# Side-chain swaps in an antibody against D-sedoheptulose 7-phosphate isomerase

The target is D-sedoheptulose 7-phosphate isomerase from Pseudobacteriovorax antillogorgiicola: MTMMQKFYCESESFHAYSRKYFNYIGTLLESVDGKQLENFLALIDSARDSGNQIFFFGNGGSAATASHFANDLSIGTRSYKKPYKALALTDNAAVMTAIANDDTYDDIFLYQLRNHMNQGDLVIAISASGNSNNVLKAIDWANINGGTTVGLTGFDGGELKKFANHSLHVPSNTGEYGPVEDVHMIFDHLLGSYLIERLKQSKEYGSI

The starting antibody Fv, with heavy-chain (HC) and light-chain (LC) residues numbered sequentially and always prefixed, unlike the target's: VH: QVQLVQSGAELKKPGSSVKVSCKASGYYDINVYMNWVKQAPGQGLEWIGRIFPADGKTHYNQDFKDKATLTVDKSTNTAYMELSSLRSEDTAVYYCARQYIMRLEDWGQGTLVTVSS VL: DIQMTQSPSTLSASVGDRVTITCKASENVQARLSWYQQKPGKAPKLLIYGADSLHTGVPSRFSGSGSGTDFTLTISSLQPDDFATYYCGQQYSQDITFGQGTKVEVK

Backbone model:
């Protein structure tokens, strides 16, 4: 039984359900390891300091999160003199469909990394289950070819959590994709807001 | 499911070379590394290197960089390892092994190379 | 290079025994540790990957544990088919390195 099924059965209204759902998101957020959050920030900063690219990718809702994250880091920070070079491998439908049609869907992220990744680039895969084959193939290739890999995961983390260099993990019940994806999206805004305030303090925000 | 079939045993003289083949049958993914592993008689496993079939990019164990050369023929789904300047200590069984997500999942049956005068 | 040291080198055991083999890495390899089984004249066979994940078709009497530098392969109740040599191997670094092997033999 998922927590959403439990909340539905225990609620006499959508409002009552929403209170349980919001509280549950709060409990998931509190379960995130603070050392992983600090390390994630450090990896993002290291990539910026080194001029390395930051790649985001994932499937479904996590593809949307990847696109949003890349926007918030690359443009939203207004760090023009020392940019976060963030790109989502989920933003070019022509590329994804060409690879899927001509080769295999399993290679849609791998081929893009092969074309664009340099030594030391940061490679961030977003997968609640951690077991999507196109994500795992890309991470495996990146690990072997000098990428710094990060898994944003949920549930038990799957193979992505085991095999990425670093994790940002949301311990959660298997199959509860919505709550996990909510938390993953919150990481974008959490990190983005922190970076913006820090850039304002250092007078880098908006400077050309 | 992939099956890896290696070429047969080789008997070689010191100073010569040998080329061992590893042919994939069944499903073959050129975006999966092929590794080579040495096992001398009565000894453990020693990794030689790997090759990415899609682009031919290789990485070698330092101890083998002047000994082994890895290649692929994508048209025949066959990986090759050439050993040069053979010496008696090159006598071993050589395995190909396909890597999938940080593990050596599929192994060839092995090829015995014997170097004797 | 990351050195992998297995213990013991040889282990004598009887059918039904609980067998434990250890593998120590010279550096942190996270969970990127696999266990392989090899019988005489045969290729190695993957048993455990990711330190504790059973490969498809491997009997549940095999289990793996550990992370970082210290890893353990356990056979809960040794069967006749389990007399073999076992190797750990790490894939954290660019080079793959194996332990020297542990031979599990009868009696």
């Amino acid at each position: 039984m998922t927590m959403m099924q439990k909340f539905y059965c225990e609620s006499e209204s959508f409002h009552a359900y929403s209170r349980k759902y919001f509280n549950y998101i709060g409990t998931l957020l509190e379960s995130v390891d603070g050392k992983q959050l600090e390390n994630f920030l450090a990896l993002i900063d290291s990539a910026r300091d080194s001029g390395n690219q930051i790649f985001f990718f994932g499937n479904g809702g996590s593809a949307a999160t990847a696109s949003h994250f890349a926007n918030d880091l690359s443009i939203g920070t207004r760090s023009y003199k020392k940019p976060y070079k963030a790109l989502a491998l989920t933003d070019n439908a022509a590329v994804m469909t060409a690879i899927a049609n001509d080769d295999t869907y399993d290679d849609i992220f791998l081929y893009q990394l092969r074309n664009h990744m340099n030594q030391g680039d940061l490679v961030i895969a977003i997968s609640a289950s951690g077991n999507s084959n196109n994500v795992l193939k890309a991470i495996d290739w990146a690990n072997i070819n000098g990428g710094t890999t990060v898994g944003l995961t949920g549930f038990d983390g799957g193979e992505l959590k085991k095999f990425a260099n670093h994790s940002l993990h949301v311990p959660s019940n298997t199959g509860e994709y919505g709550p996990v994806e909510d938390v993953h999206m919150i990481f974008d805004h959490l990190l983005g807001s922190y970076l913006i305030e820090r850039l304002k303090q250092s007078k880098e925000y908006g400077s050309i | 499911q992939v099956q890896l079939v290696q070429s047969g045993a080789e008997l070689k003289k010191p100073g010569s070379s040998v080329k061992v083949s590893c042919k994939a049958s069944g499903y073959y993914d050129i975006n999966v590394y092929m590794n080579w592993v040495k096992q001398a008689p009565g000894q453990g496993l020693e990794w030689i290197g790997r090759i990415f079939p899609a682009d031919g990019k290789t990485h070698y164990n330092q101890d083998f960089k002047d000994k082994a050369t890895l290649t692929v023929d994508k048209s025949t789904n066959t990986a090759y390892m050439e050993l040069s300047s053979l010496r008696s200590e090159d006598t071993a069984v050589y395995y190909c092994a396909r890597q999938y997500i940080m593990r050596l999942e599929d192994w060839g049956q092995g090829t015995l190379v014997t170097v004797s005068s | 290079d990351i050195q992998m040291t297995q213990s013991p080198s040889t282990l004598s055991a009887s059918v039904g025994d609980r067998v434990t083999i250890t593998c120590k890495a010279s550096e942190n390899v996270q969970a990127r540790l696999s266990w392989y089984q090899q019988k005489p004249g045969k290729a190695p066979k993957l048993l455990i990957y990711g330190a504790d994940s059973l490969h498809t078709g491997v009997p549940s009497r095999f289990s793996g544990s550990g992370s970082g530098t210290d890893f353990t392969l356990t056979i809960s109740s040794l069967q006749p088919d389990d007399f073999a040599t076992y190797y750990c191997g790490q894939q954290y670094s660019q080079d793959i390195t194996f332990g020297q092997g542990t031979k599990v033999e009868v009696k």

Every structure and binding outcome here is computed, not measured.

## Mutant 1

The swaps are HC Y to W at position 33 and LC S to N at position 53. The tyrosine lies against I144 and hydrogen-bonds to N145; the serine bonds to K162. Is the predicted result an improvement or a regression?

Neither; it performs on par, so the starting design remains the parent. Tryptophan keeps I144 and asparagine keeps K162. Bonds to N145 and, from HC Y100, to N133 disappear, perhaps offset by added packing nearby.

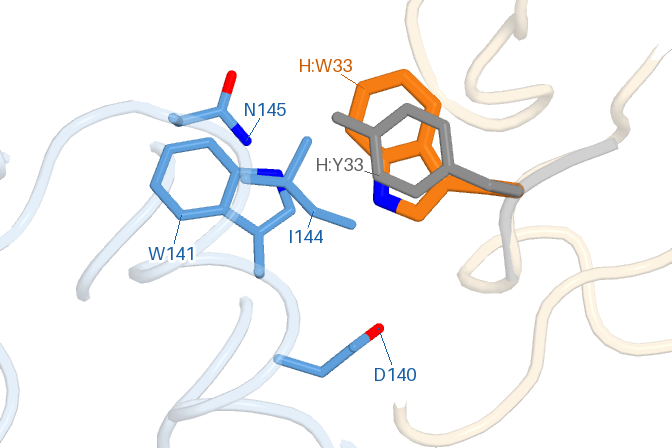
HC Y to W at position 33 near I144 and N145, with old side chains gray, new ones orange and target residues blue. The close-ups each come from a single predicted structure, whose polar contacts are dashed; the text follows the consensus of the predictions, so the two can differ.

## Mutant 2

HC Y to A at position 100 accompanies LC R to Y at position 32. The old tyrosine hydrogen-bonds to N133, while the arginine rests on F163 and bonds to its backbone. Can this mutant out-bind the parent in the model?

No, it falls far short. LC Y32 keeps both F163 contacts, but alanine only grazes D140. The N133 bond seemed dispensable in mutant 1, so the missing ring or charge may matter more.

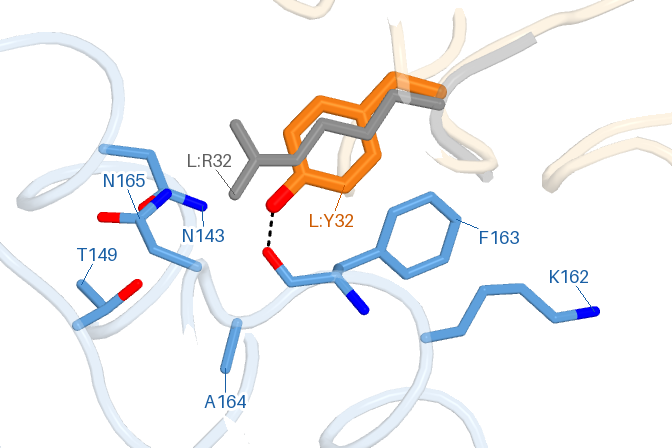
LC R to Y at position 32, beside K162 and F163.

## Mutant 3

Here the swaps are HC K to R at position 57, which hydrogen-bonds to N145, and LC D to Y at position 52, which salt-bridges to K162. Is predicted affinity enhanced?

No, it is sharply diminished, and no reliable binding arrangement emerges. Tyrosine cannot balance the charge of K162, a plausible but unisolated cause.

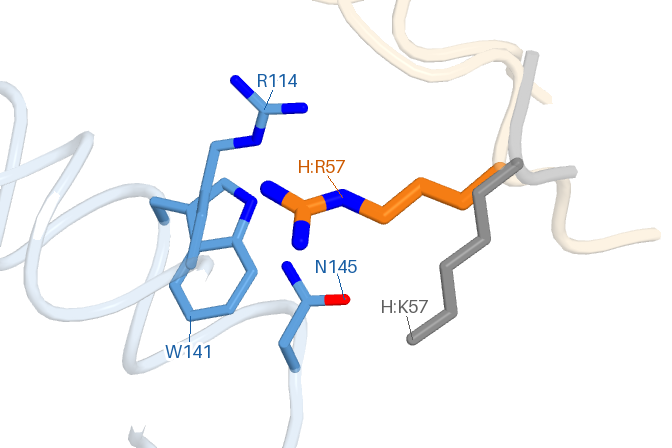
HC K to R at position 57, overlaid on the parent's pose near R114 and N145.

## Mutant 4

HC Q to P at position 99 joins HC M to L at position 102. Glutamine skims D140 and I144; methionine contacts D140, N143 and F163, with a backbone bond to D140. Does modelled binding improve or regress?

It regresses. Proline makes no lasting contact, leucine loses N143, and LC G50 releases K162. Proline's rigidity or leucine's branching may distort the CDR-H3 fit.

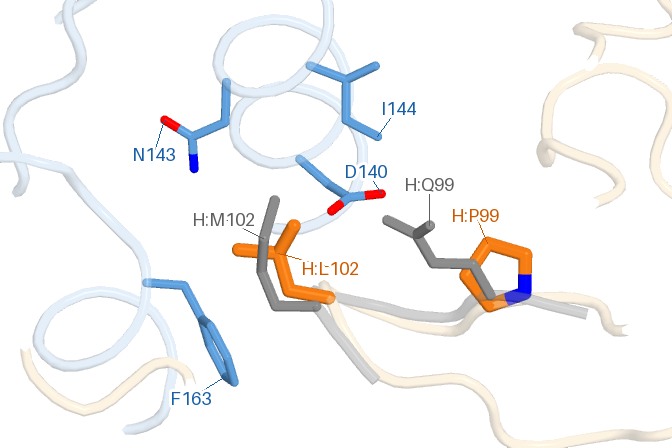
HC Q to P at position 99 and M to L at position 102, near D140, N143 and F163.

## Mutant 5

The swaps are HC F to I at position 52, whose ring meets R114 and W141, and LC Q to Y at position 94, which bonds to the I144 backbone. Is this mutant expected to out-bind the parent?

No, it falls short. Tyrosine reaches I144 and G146, but isoleucine hardly meets the ring's partners, and HC R103 loses its E159 salt bridge. That patch probably prefers a broad aromatic face.

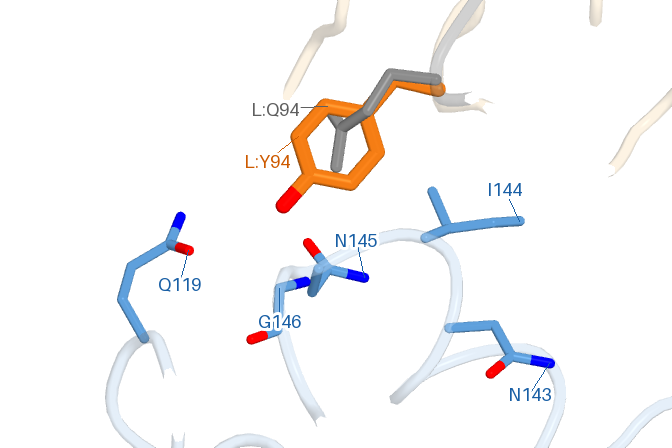
LC Q to Y at position 94, near I144 and G146.

## Mutant 6

This mutant combines HC N to G at position 31, HC M to Q at position 102 and LC Q to Y at position 94. Asparagine touches L110 and bonds to D107 and Y111; methionine contacts D140, N143 and F163; glutamine bonds to the I144 backbone. Does it show enhanced predicted affinity?

Yes, enhanced, and it becomes the parent. Glycine's backbone bonds to K137, and HC Q102 adds a side-chain bond to D140 while keeping the backbone bond and F163. LC Y94 has no persistent partner. An amide plausibly suits acidic D140, though no swap is isolated.

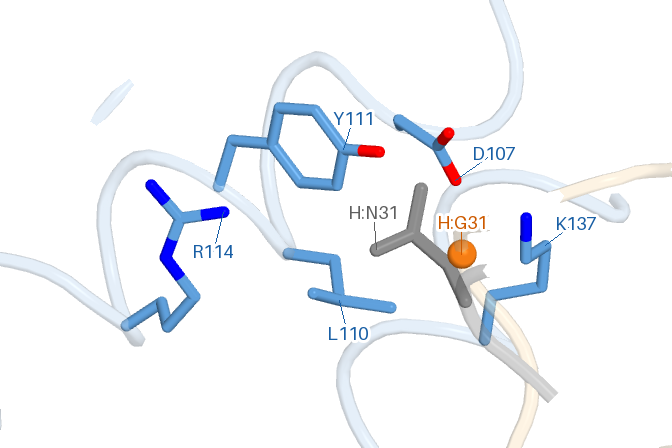
HC N to G at position 31, near D107, Y111 and K137.

## Mutant 7

The swaps are HC F to L at position 52, HC I to V at position 101 and LC Y to W at position 49. Phenylalanine covers L110, Y111, R114 and W141; isoleucine nestles among L136, K137 and F163; tyrosine bonds to E159. Is the prediction an improvement or a regression?

A large regression, with no dependable docking. Shrinking two hydrophobic anchors while removing a hydroxyl likely weakens several patches together.

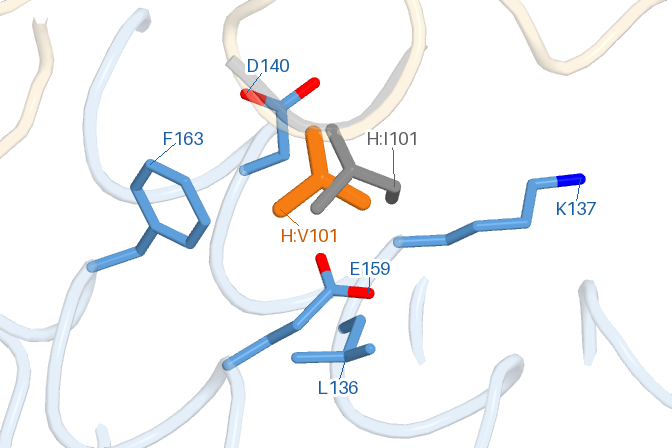
HC I to V at position 101, near L136, K137 and F163.

## Mutant 8

The HC receives Y to N at position 27, D to G at position 29 and Y to R at position 33. HC Y27 brushes T104, HC D29 salt-bridges to K137 near like-charged D107, and HC Y33 engages I144 and N145. Can it out-bind the parent in the model?

No, it falls far short, and its placement is uncertain. Losing both the salt bridge and the ring against I144 could explain this.

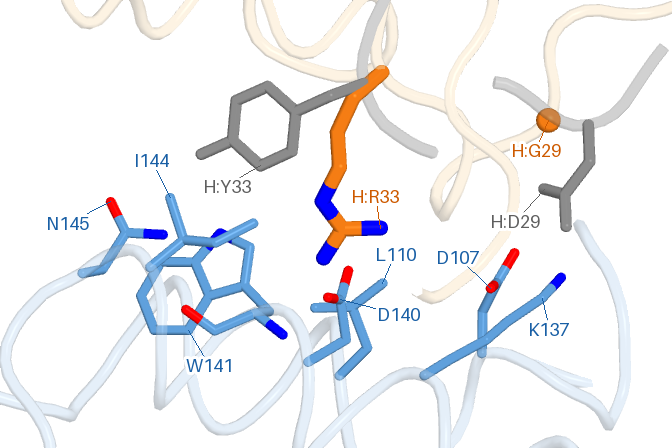
HC D to G at position 29 and Y to R at position 33, with K137, I144 and N145.

## Mutant 9

HC I to R at position 30 comes with HC G to P at position 31. Isoleucine lightly touches D103 and Y111, and glycine's backbone bonds to K137. Is predicted affinity enhanced?

No, it is greatly diminished. Arginine skims K137, proline holds nothing, and HC D29 loses its salt bridge. A stiffer loop and a positive charge beside K137 probably both fit poorly.

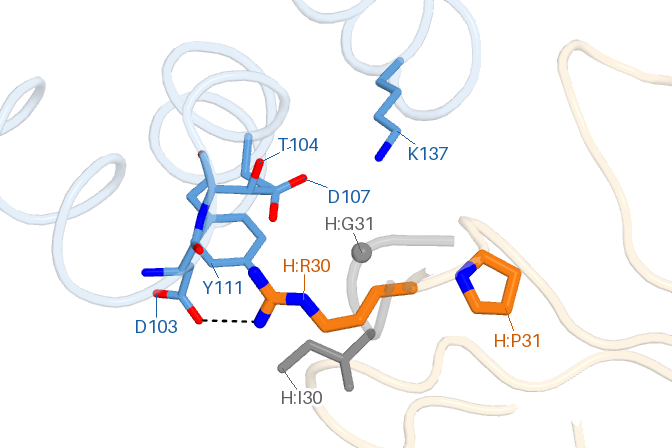
HC I to R at position 30 and G to P at position 31, near Y111 and K137.

## Mutant 10

The swaps are HC D to E at position 29, HC F to G at position 52 and LC G to N at position 50. These residues supply, respectively, the K137 salt bridge, aromatic packing around W141 and a backbone bond to K162. Does modelled binding improve or regress?

It regresses badly, leaving no trustworthy complex. Deleting the ring is a likely cause, and asparagine may crowd K162.

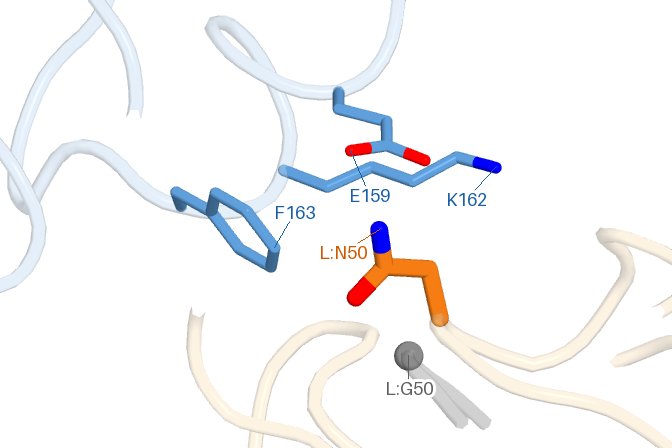
LC G to N at position 50, beside K162 and F163.

## Mutant 11

HC D to W at position 29 replaces the salt-bridge partner of K137, and HC R to W at position 50 replaces a contact with I144. Is this mutant expected to out-bind the parent?

No, it falls far short, without a convincing pose. Tryptophan cannot form the salt bridge, and two bulky rings may not fit.

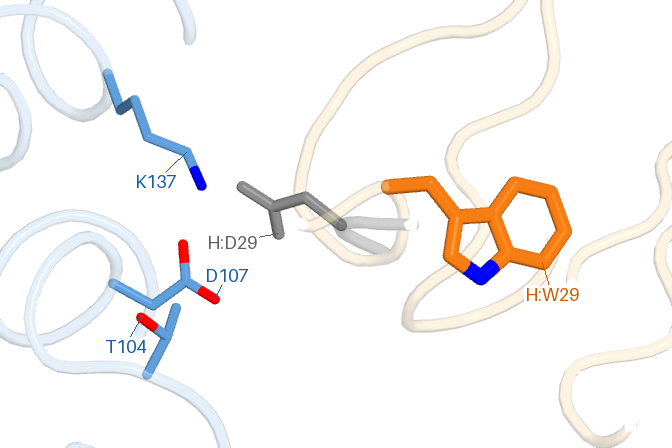
HC D to W at position 29, near D107 and K137.

## Mutant 12

The swaps are HC H to W at position 59 and LC G to E at position 50. Histidine touches I144 and bonds to N145; glycine's backbone bonds to K162. Does predicted affinity rise?

No, it drops steeply, and the model cannot place the antibody reliably. Glutamate might seem to complement K162, but this spot may lack room for a side chain. The tryptophan could equally be responsible.

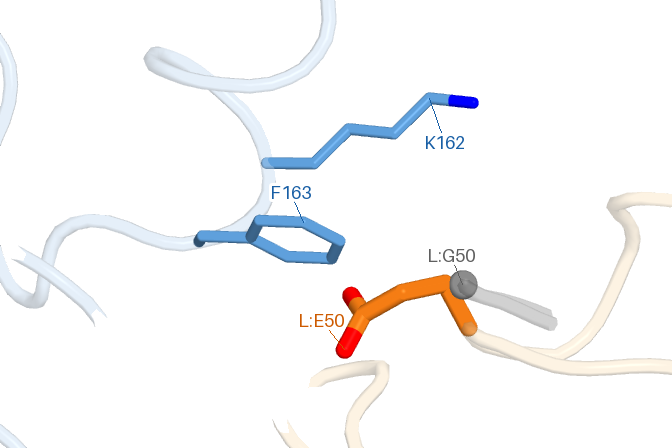
LC G to E at position 50, beside K162 and F163.

## Mutant 13

HC A to Y at position 54 pairs with HC K to I at position 57. Alanine sits against Y111, and lysine now only grazes N145. Is the prediction an improvement or a regression?

An improvement, making this the new parent. Tyrosine spans Y111 and R114, taking over the R114 contact from HC F52, while isoleucine just brushes R114. The larger aromatic surface may help, as may removing a positive charge near R114.

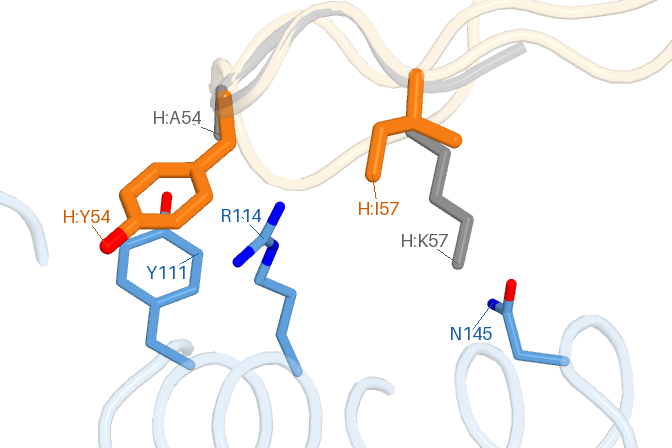
HC A to Y at position 54 and K to I at position 57, near Y111 and R114.

## Mutant 14

The LC receives Y to E at position 94 and D to P at position 95. Neither old residue holds the target steadily. Can this mutant out-bind the parent in the model?

No, it ties, and the parent stays. Glutamate skims I144 and proline stays clear, while HC R50 gains I144 and HC Q99 bonds to D140. This stretch of CDR-L3 appears peripheral.

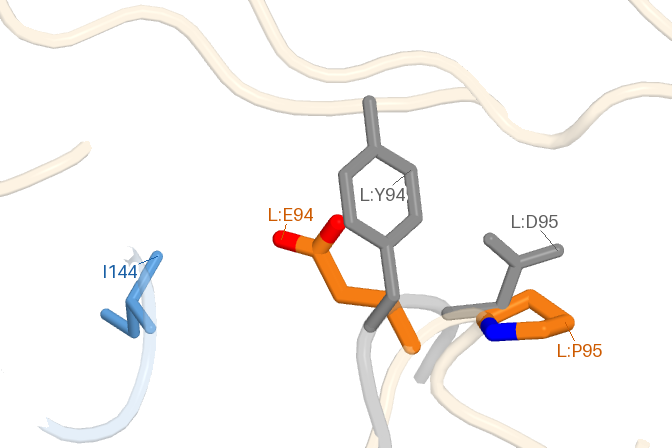
LC Y to E at position 94 and D to P at position 95, near I144.

## Mutant 15

The swaps are HC Y to F at position 28 and LC Y to E at position 94. Neither tyrosine has a lasting target contact. Is predicted affinity enhanced?

No, it is strongly diminished. Phenylalanine stays clear and glutamate grazes I144 and G146. HC I30 gains packing, but HC G31 and LC G50 lose their backbone bonds, and HC F52 leaves L110. The swapped residues' contacts do not explain the drop; since mutant 14 tolerates the glutamate, CDR-H1 may have shifted.

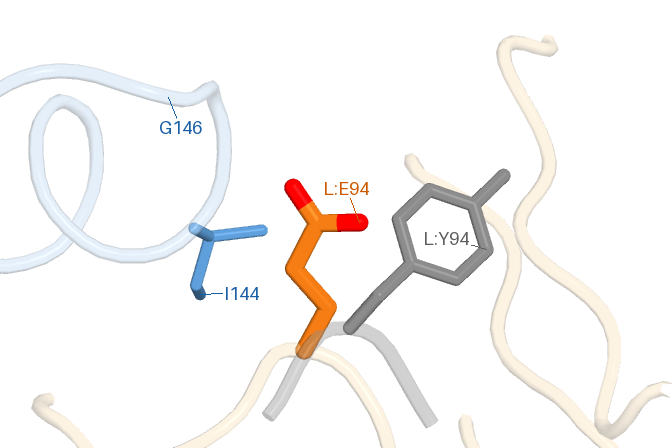
LC Y to E at position 94, near I144 and G146.

## Mutant 16

This mutant combines HC Q to H at position 99, LC S to G at position 93 and LC Y to E at position 94. Glutamine skims D140 and I144; neither LC residue engages the target consistently. Does modelled binding improve or regress?

Neither; it performs on par. Histidine bonds to D140 and lies against both D140 and I144, while the LC residues remain unengaged. Added contacts need not mean a predicted gain.

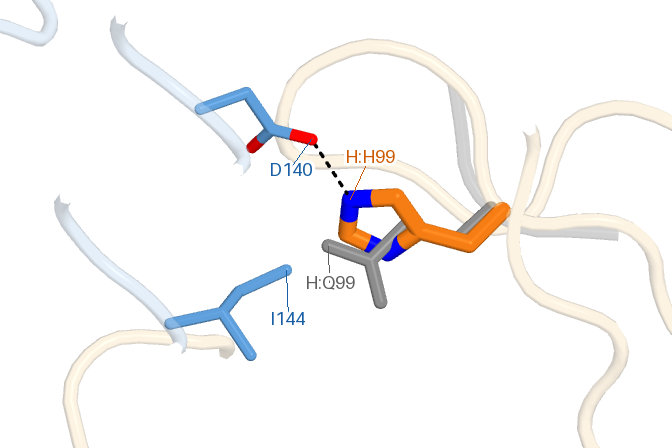
HC Q to H at position 99, beside D140 and I144.

## What the predictions favor

The best design is mutant 13, which also carries the swaps of mutant 6. It has a confidently modelled interface and far better predicted binding than the start: VH: QVQLVQSGAELKKPGSSVKVSCKASGYYDIGVYMNWVKQAPGQGLEWIGRIFPYDGITHYNQDFKDKATLTVDKSTNTAYMELSSLRSEDTAVYYCARQYIQRLEDWGQGTLVTVSS VL: DIQMTQSPSTLSASVGDRVTITCKASENVQARLSWYQQKPGKAPKLLIYGADSLHTGVPSRFSGSGSGTDFTLTISSLQPDDFATYYCGQQYSYDITFGQGTKVEVK

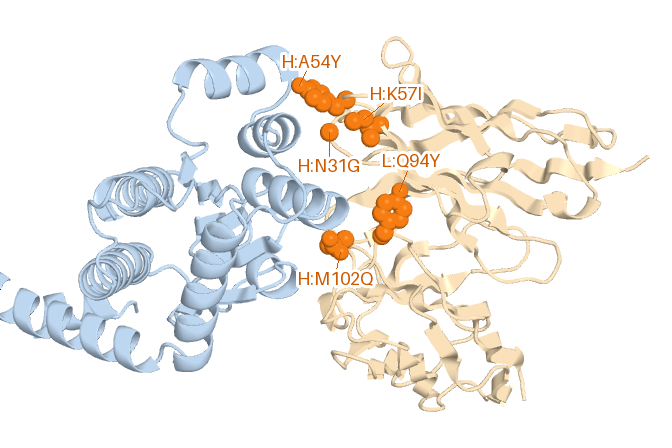
The final complex, with the target pale blue, the binder pale orange and changed side chains as orange spheres.

Because the swaps come in groups, individual preferences are inferences. The predictions favor aromatic HC F52 and HC Y54 over the helical patch of L110, Y111, R114 and W141, with a ring at HC 33 against I144. In CDR-H3, they favor HC Y100 beside N133 and K137, hydrophobic HC I101 against L136 and F163, and polar HC Q102 at D140.

Charged partners surround this packing: HC D29 with K137, HC D55 with R114, HC R103 with E159, and LC D52 with K162. LC R32 and LC Y49 flank F163, while glycines at HC 31 and LC 50 offer backbone bonds to the two lysines.

The modelled results argue against shrinking the hydrophobic anchors, removing salt-bridging acids, enlarging those glycines, or placing proline at HC 31 or HC 99. LC positions 93 to 95 appear more forgiving.